Student: What surface does this minibinder cover on its target, a tRNA-binding protein from Bacteroidota?

The target sequence is: MILDNLFKSFRDLDIRVGTVIDAEFLKKAIKPSYKLKIDFGIIGVLKSSAQITKLYDAEKLVGTQVIAVVNFPKKQVANVMSECLVLGIVNDDEVILLRPDFEVKNGLKIS

The starting binder is: SELEKKARELAPKFMEYAGAFEENIRKVWGLDAENEEDRAFMEELGQVLGLFMTSLDLKSMGYNEDEVDEVAKLILRITH

Predicted complex (target, then binder):
């Protein structure tokens, strides 16, 4: 039943802090996007497509920490297989990323 | 029951959270709201994240993990 699956997904929800280690502009995307590689420590490096080019320069993203869901099914987004969902606040056509208040170890879980 | 009353009270707030996360997922990943597979994905993920936010509200009210889980299940039944 779909409700049992939703509850299980909620109980198993896995949100982690990671550090962006690479950000590459996606020329082939219909809308401006970055391909991100994000280091989540013991989980490993995961890729994500994100439409965050309006507020963020690629070179300034590298080394910054983000908060992302890491355990949802992978989703093909444009020409990138997104393995995590970076969380942000949508304000019109801008996305403002969530970040930890202090720098923390990669892979720490949000609870 | 008390948990059933709380679930009915929080169901509208849960739906607001889920809708906001659905929009966040659509914007961040650039998904197509008219594509049925994309829409189902966004709706499911939005509800999962909506329950997470609701669980944080419940914990701040003093409910334990078992009570949070029970209220979450009740909210899903109420909203479906």
């Amino acid at each position: 039943m779909i409700l049992d699956n939703l509850f299980k997904s909620f109980r198993d929800l896995d949100i982690r802090v990671g550090t962006v280690i690479d950000a590459e502009f996606l020329k082939k995307a219909i809308k401006p996007s970055y391909k991100l590689k994000i280091d989540f420590g013991i989980i490993g490096v995961l890729k994500s497509s994100a439409q965050i080019t309006k507020l963020y320069d690629a070179e300034k993203l590298v080394g910054t920490q983000v908060i992302a869901v890491v355990n949802f099914p992978k989703k093909q987004v444009a020409n990138v297989m997104s393995e995590c969902l970076v969380l942000g606040i949508v304000n019109d056509d801008e996305v403002i990323l969530l970040r930890p208040d202090f720098e923390v170890k990669n892979g720490l879980k949000i609870s | 029951s008390e948990l059933e009353k709380k679930a009915r009270e929080l169901a509208p707030k849960f739906m607001e959270y889920a809708g906001a996360f659905e929009e966040n997922i659509r914007k961040v990943w650039g998904l197509d709201a008219e594509n049925e597979e994309d829409r189902a994905f966004m709706e499911e993920l939005g509800q999962v994240l909506g329950l997470f936010m609701t669980s944080l509200d419940l914990k701040s009210m003093g409910y334990n993990e078992d009570e949070v889980d029970e209220v979450a299940k009740l909210i899903l039944r109420i909203t479906h």

Tutor: A largely hydrophobic one. The binder's second and third helices lie against the target's N-terminal helical region, around Phe7 and Phe10. Its first helix reaches strands and loops near the target's Leu85 and Val90. Every structure and binding effect here comes from computational prediction, with nothing measured.

Student: Each round makes a substitution in the incumbent, the best binder so far. Is leucine 51 to tyrosine tolerated without loss of affinity?

Tutor: No, predicted affinity falls sharply. Leu51, on the binder's second helix, rests against the target's Phe10. With tyrosine there is no reliable model of the complex, so it is only an inference that the larger, more polar side chain fits poorly.

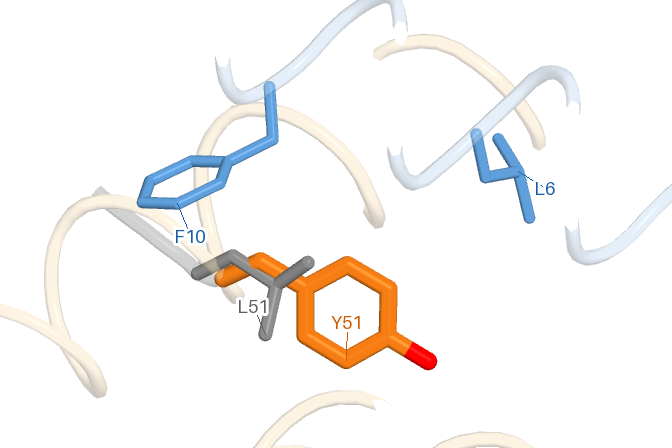
Leucine 51 to tyrosine near the target's Leu6 and Phe10, with the old side chain gray, the new one orange and target residues blue. Each close-up shows one of several predicted models, with close polar atoms joined by dashes; the description keeps to bonds found in a majority of the models.

Student: How does the leucine 51 to alanine variant bind compared with the incumbent?

Tutor: Far more weakly, by prediction. Alanine still touches the target's Phe10, while the target's Leu6 trades contact with the binder's Glu44 for Val48. A methyl group probably covers too little of the ring. Together with tyrosine, this suggests that the site needs something close to leucine's size and shape.

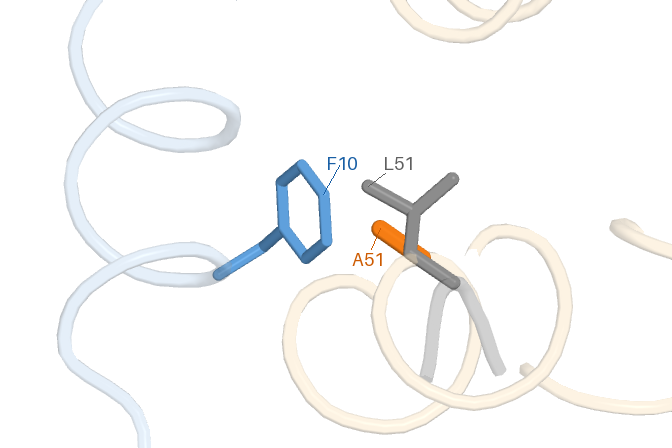
Leucine 51 to alanine, beside the target's Phe10.

Student: Is binding lost with aspartate 69 to tryptophan?

Tutor: No, it is predicted to be preserved. Asp69, on the binder's third helix, contacts the target's Phe7, and tryptophan reaches both Phe7 and Arg11. The broader contact brings no clear gain, so the incumbent stays.

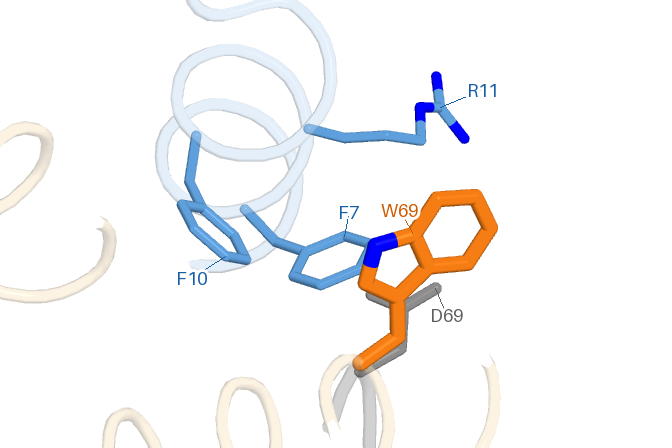
Aspartate 69 to tryptophan, with the target's Phe7, Phe10 and Arg11.

Student: Is glutamate 37 to aspartate tolerated?

Tutor: Yes, with predicted affinity essentially unchanged. Either acid at this second-helix position only grazes the target's Lys75, whose salt bridge is with the binder's Asp38. Shortening such a marginal side chain presumably disturbs little.

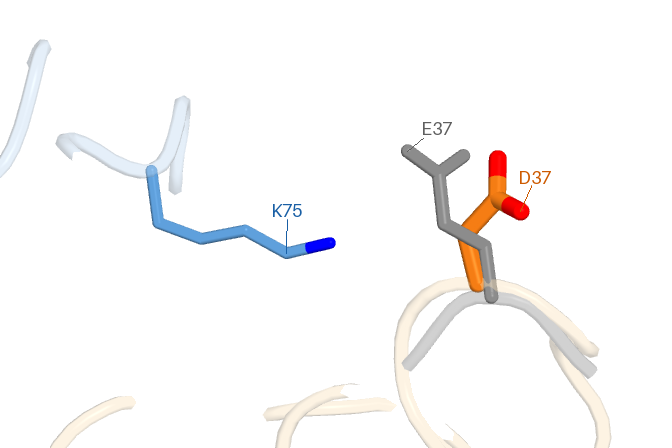
Glutamate 37 to aspartate, near the target's Lys75.

Student: How does lysine 73 to isoleucine compare with the incumbent?

Tutor: It is expected to bind about as well. Both residues lean on the target's Phe7 from the third helix. Lysine has a long hydrocarbon stem, and isoleucine plausibly offers an equivalent nonpolar surface.

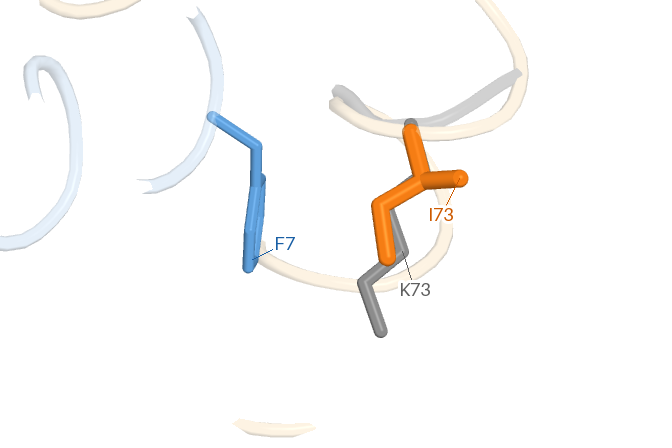
Lysine 73 to isoleucine, beside the target's Phe7.

Student: Is binding lost with leucine 49 to tyrosine?

Tutor: Yes, predicted binding declines steeply. Leu49, on the second helix, meets the target's Leu13 in a hydrophobic area. The tyrosine variant has no dependable binding pose, which leaves no new contacts to read. Crowding or a buried hydroxyl could be responsible.

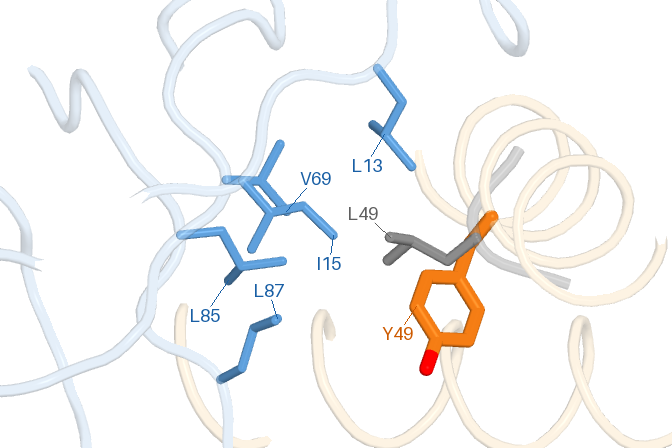
Leucine 49 to tyrosine, with the target's Leu13, Ile15, Val69, Leu85 and Leu87.

Student: Does affinity survive lysine 73 to aspartate?

Tutor: No, some is lost in the prediction. Aspartate still touches the target's Phe7, but the binder's Ala72 no longer does. Since isoleucine is tolerated, losing the positive charge is unlikely to be the whole cause. More likely, a short carboxylate is a poor partner for an aromatic ring.

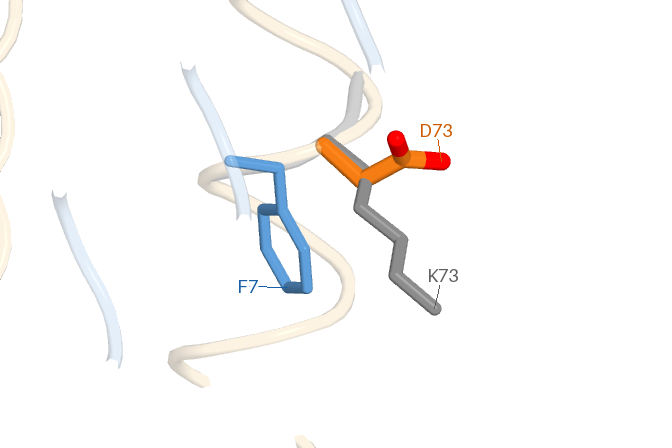
Lysine 73 to aspartate, beside the target's Phe7.

Student: Describe how the phenylalanine 52 to tryptophan variant binds.

Tutor: It is predicted to bind more tightly and becomes the incumbent. Phe52, on the second helix, contacts the target's Leu13 and Ile15. Tryptophan keeps both and adds Phe10, so its larger ring system seems to fill available hydrophobic space.

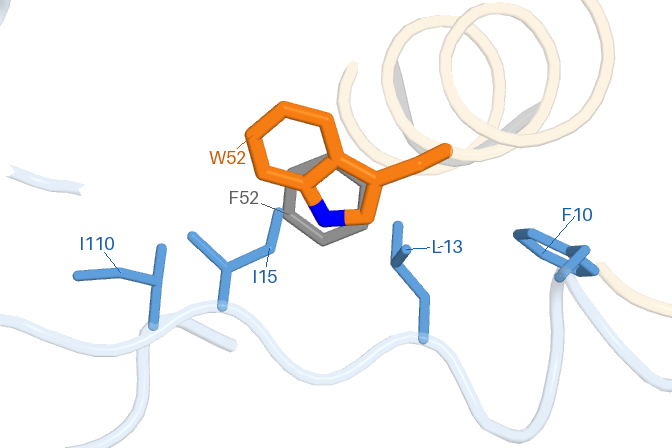
Phenylalanine 52 to tryptophan, with the target's Phe10, Leu13, Ile15 and Ile110.

Student: Is binding lost with glutamate 37 to lysine?

Tutor: No, computed binding holds about level. The glancing contact with the target's Lys75 disappears, and lysine finds no stable partner on the target. With both shortening and charge reversal tolerated, this position appears peripheral.

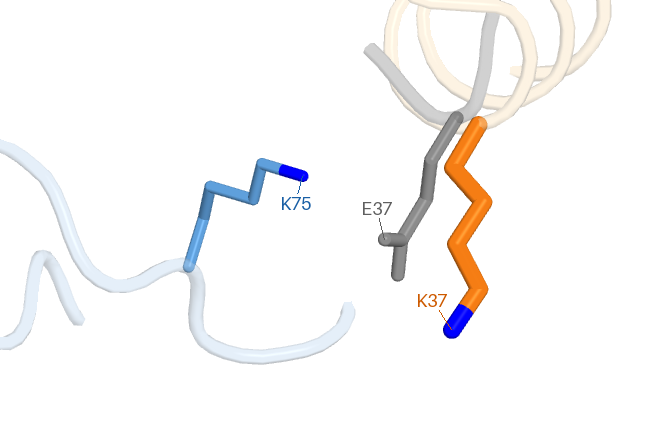
Glutamate 37 to lysine, near the target's Lys75.

Student: Is lysine 27 to isoleucine tolerated?

Tutor: Yes, and predicted affinity even improves, so it joins Trp52 in the incumbent. Lys27, on the first helix, touches the target's Val90 and hydrogen-bonds to the backbone of its Asp92. Isoleucine gives up that bond and keeps the Val90 contact, while its own backbone bonds to the target's Gln51. A branched hydrophobe may suit valine better and settle the helix closer.

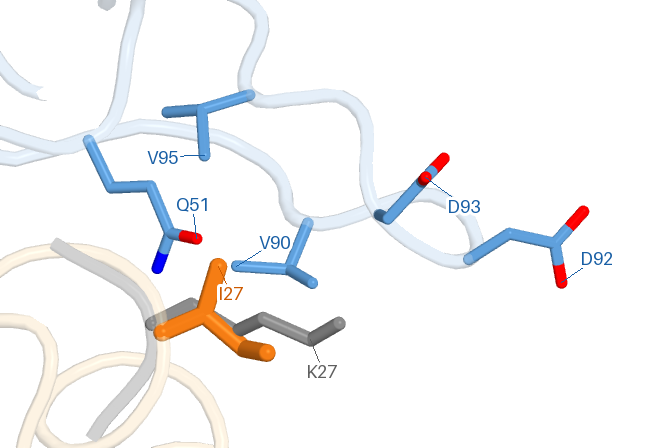
Lysine 27 to isoleucine, with the target's Gln51, Val90, Asp92 and Val95.

Student: How does asparagine 24 to leucine bind relative to this incumbent?

Tutor: More tightly in the prediction, and it is carried forward too. Asn24, a helical turn before Ile27, hydrogen-bonds to the backbone of the target's Gly88 and touches Val90. Leucine loses the bond but nestles against Leu87, Gly88 and Val90, so nonpolar burial apparently outweighs it. The binder's Trp29 also switches its hydrogen bond from the target's Ser82 to Ser48.

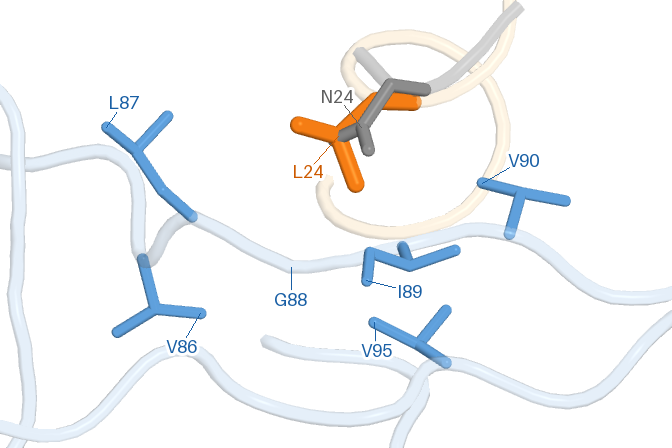
Asparagine 24 to leucine, with the target's Leu87, Gly88 and Val90.

Student: Is binding lost with arginine 77 to valine?

Tutor: No, it is predicted to stay much the same. Both side chains, late in the third helix, merely brush the target's Leu3. The binder's Trp29 returns to the target's Ser82 without evident cost, suggesting that its choice of serine matters little.

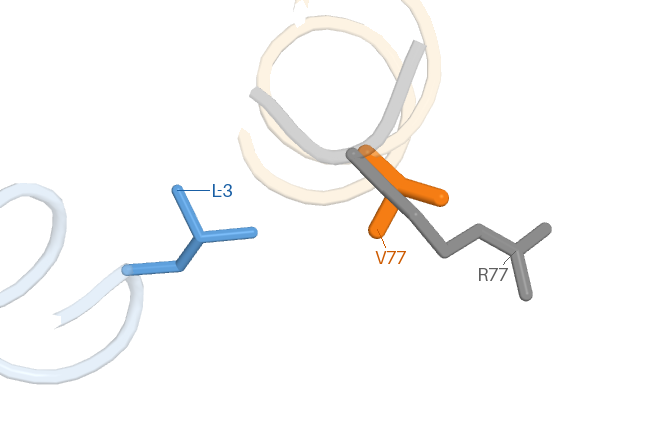
Arginine 77 to valine, near the target's Leu3.

Student: Is glutamate 23 to tyrosine tolerated?

Tutor: Yes, with no real change in modelled affinity. Either residue contacts the target's Val90 from the first helix, and the binder's Trp29 again favors the target's Ser82. The ring finds no additional partner, which may explain why it adds nothing.

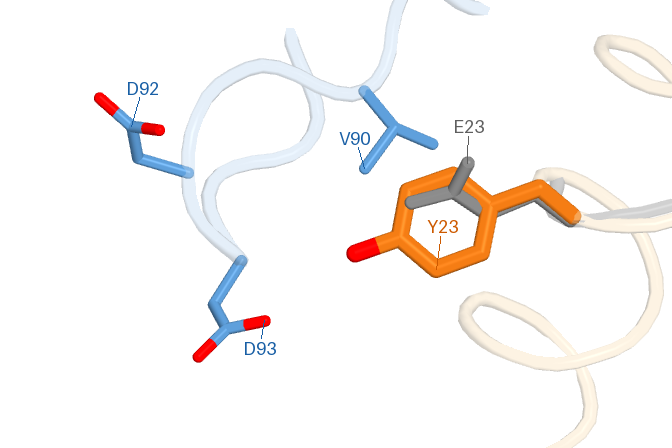
Glutamate 23 to tyrosine, with the target's Val90, Asp92 and Asp93.

Student: How does the alanine 72 to proline variant compare?

Tutor: It is expected to bind more weakly than the incumbent. Ala72, on the third helix, sits against the target's Phe7 and Phe10. Proline keeps only Phe10, and the binder's Asp69 loses Phe7 too. Trp29 makes its familiar serine switch, but the likelier cause is that proline, lacking a backbone NH, distorts the helix.

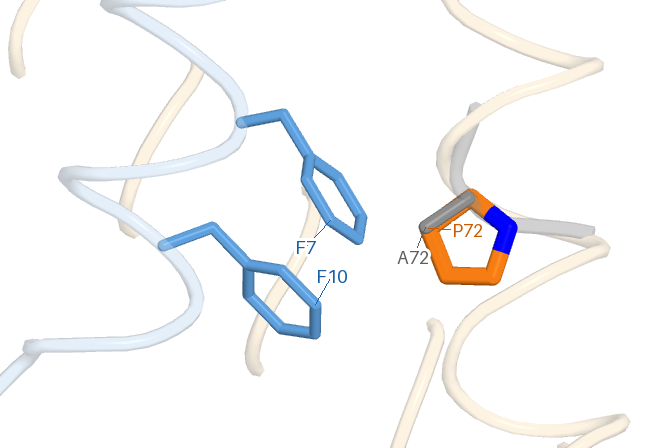
Alanine 72 to proline, with the target's Phe7 and Phe10.

Student: Is binding lost with serine 55 to arginine?

Tutor: No, the prediction has it preserved. Both residues touch the target's Phe10 from the second helix. The binder's Val48 gains contact with the target's Leu13, and Trp52 with its Ile110, while Trp29 loses the bond to its Ser48. The contacts alone don't explain why these shifts leave the outcome level.

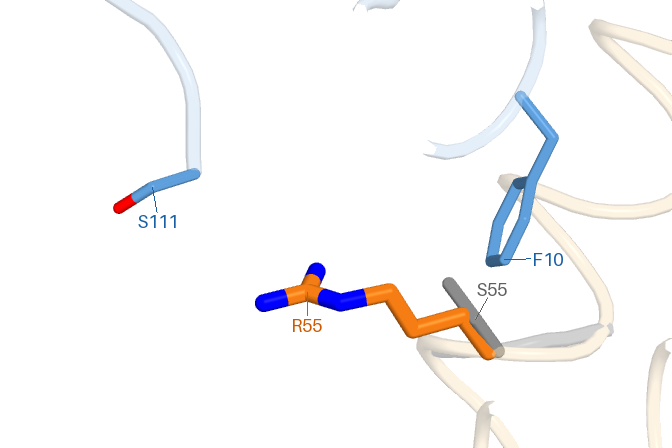
Serine 55 to arginine, with the target's Phe10 and Ser111.

Student: Is arginine 77 to phenylalanine tolerated?

Tutor: Yes, predicted affinity is about the same. Arginine's faint contact with the target's Leu3 goes, the ring makes no lasting contact, and the binder's Trp29 shifts to the target's Ser82. As with valine, a hydrophobe seems to offer little this far from the target.

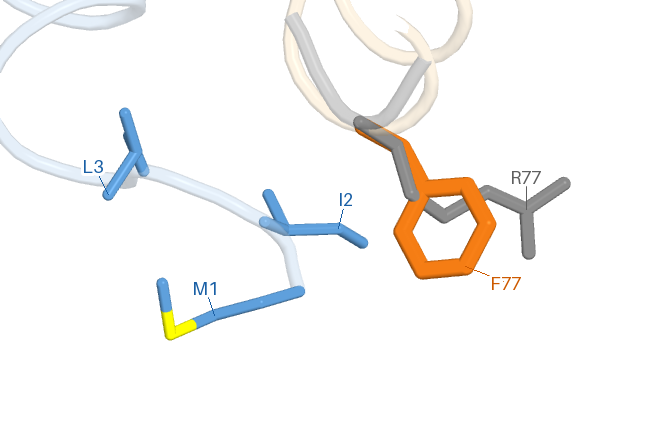
Arginine 77 to phenylalanine, near the target's Met1, Ile2 and Leu3.

Student: Which design is best overall?

Tutor: The one combining phenylalanine 52 to tryptophan, lysine 27 to isoleucine and asparagine 24 to leucine. It is predicted to bind far better than the starting binder, with a confidently modelled interface.

Its sequence is: SELEKKARELAPKFMEYAGAFEELIRIVWGLDAENEEDRAFMEELGQVLGLWMTSLDLKSMGYNEDEVDEVAKLILRITH

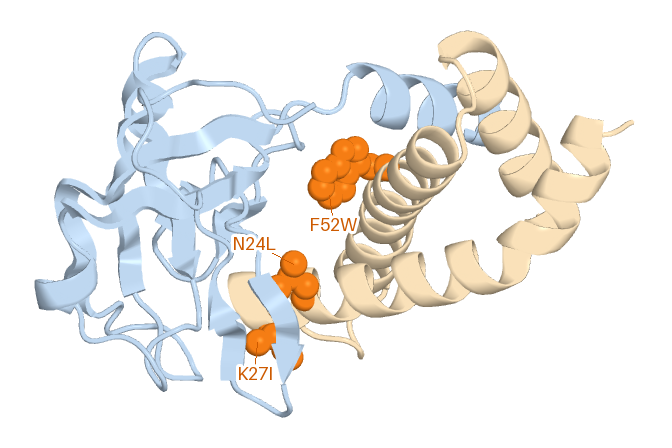
The whole final complex, with the target pale blue, the binder pale orange and the side chains that differ from the start as orange spheres.

Student: So what does this target want from a binder?

Tutor: The predictions favor well-fitted hydrophobic side chains in two areas. On the binder's second helix, they favor leucine at 49 and 51 and tryptophan at 52, which together cover the target's Phe10, Leu13, Ile15 and Phe72. On the first helix, they favor leucine at 24 and isoleucine at 27 around the target's Val90, even at the cost of side-chain hydrogen bonds. The third helix supports this with alanine at 72 and lysine or isoleucine at 73, against the target's Phe7.

The models also keep the binder's Val28 bonded to the target's Gln51 backbone, Trp29 tucked beside its Cys84 and Leu85, and Asp38 paired with its Lys75, though no substitution tests these. Binder positions 23, 37, 55, 69 and 77 accept the changes tried without clear gain. The predictions argue against tyrosine at 49 or 51, alanine at 51, proline at 72 and aspartate at 73.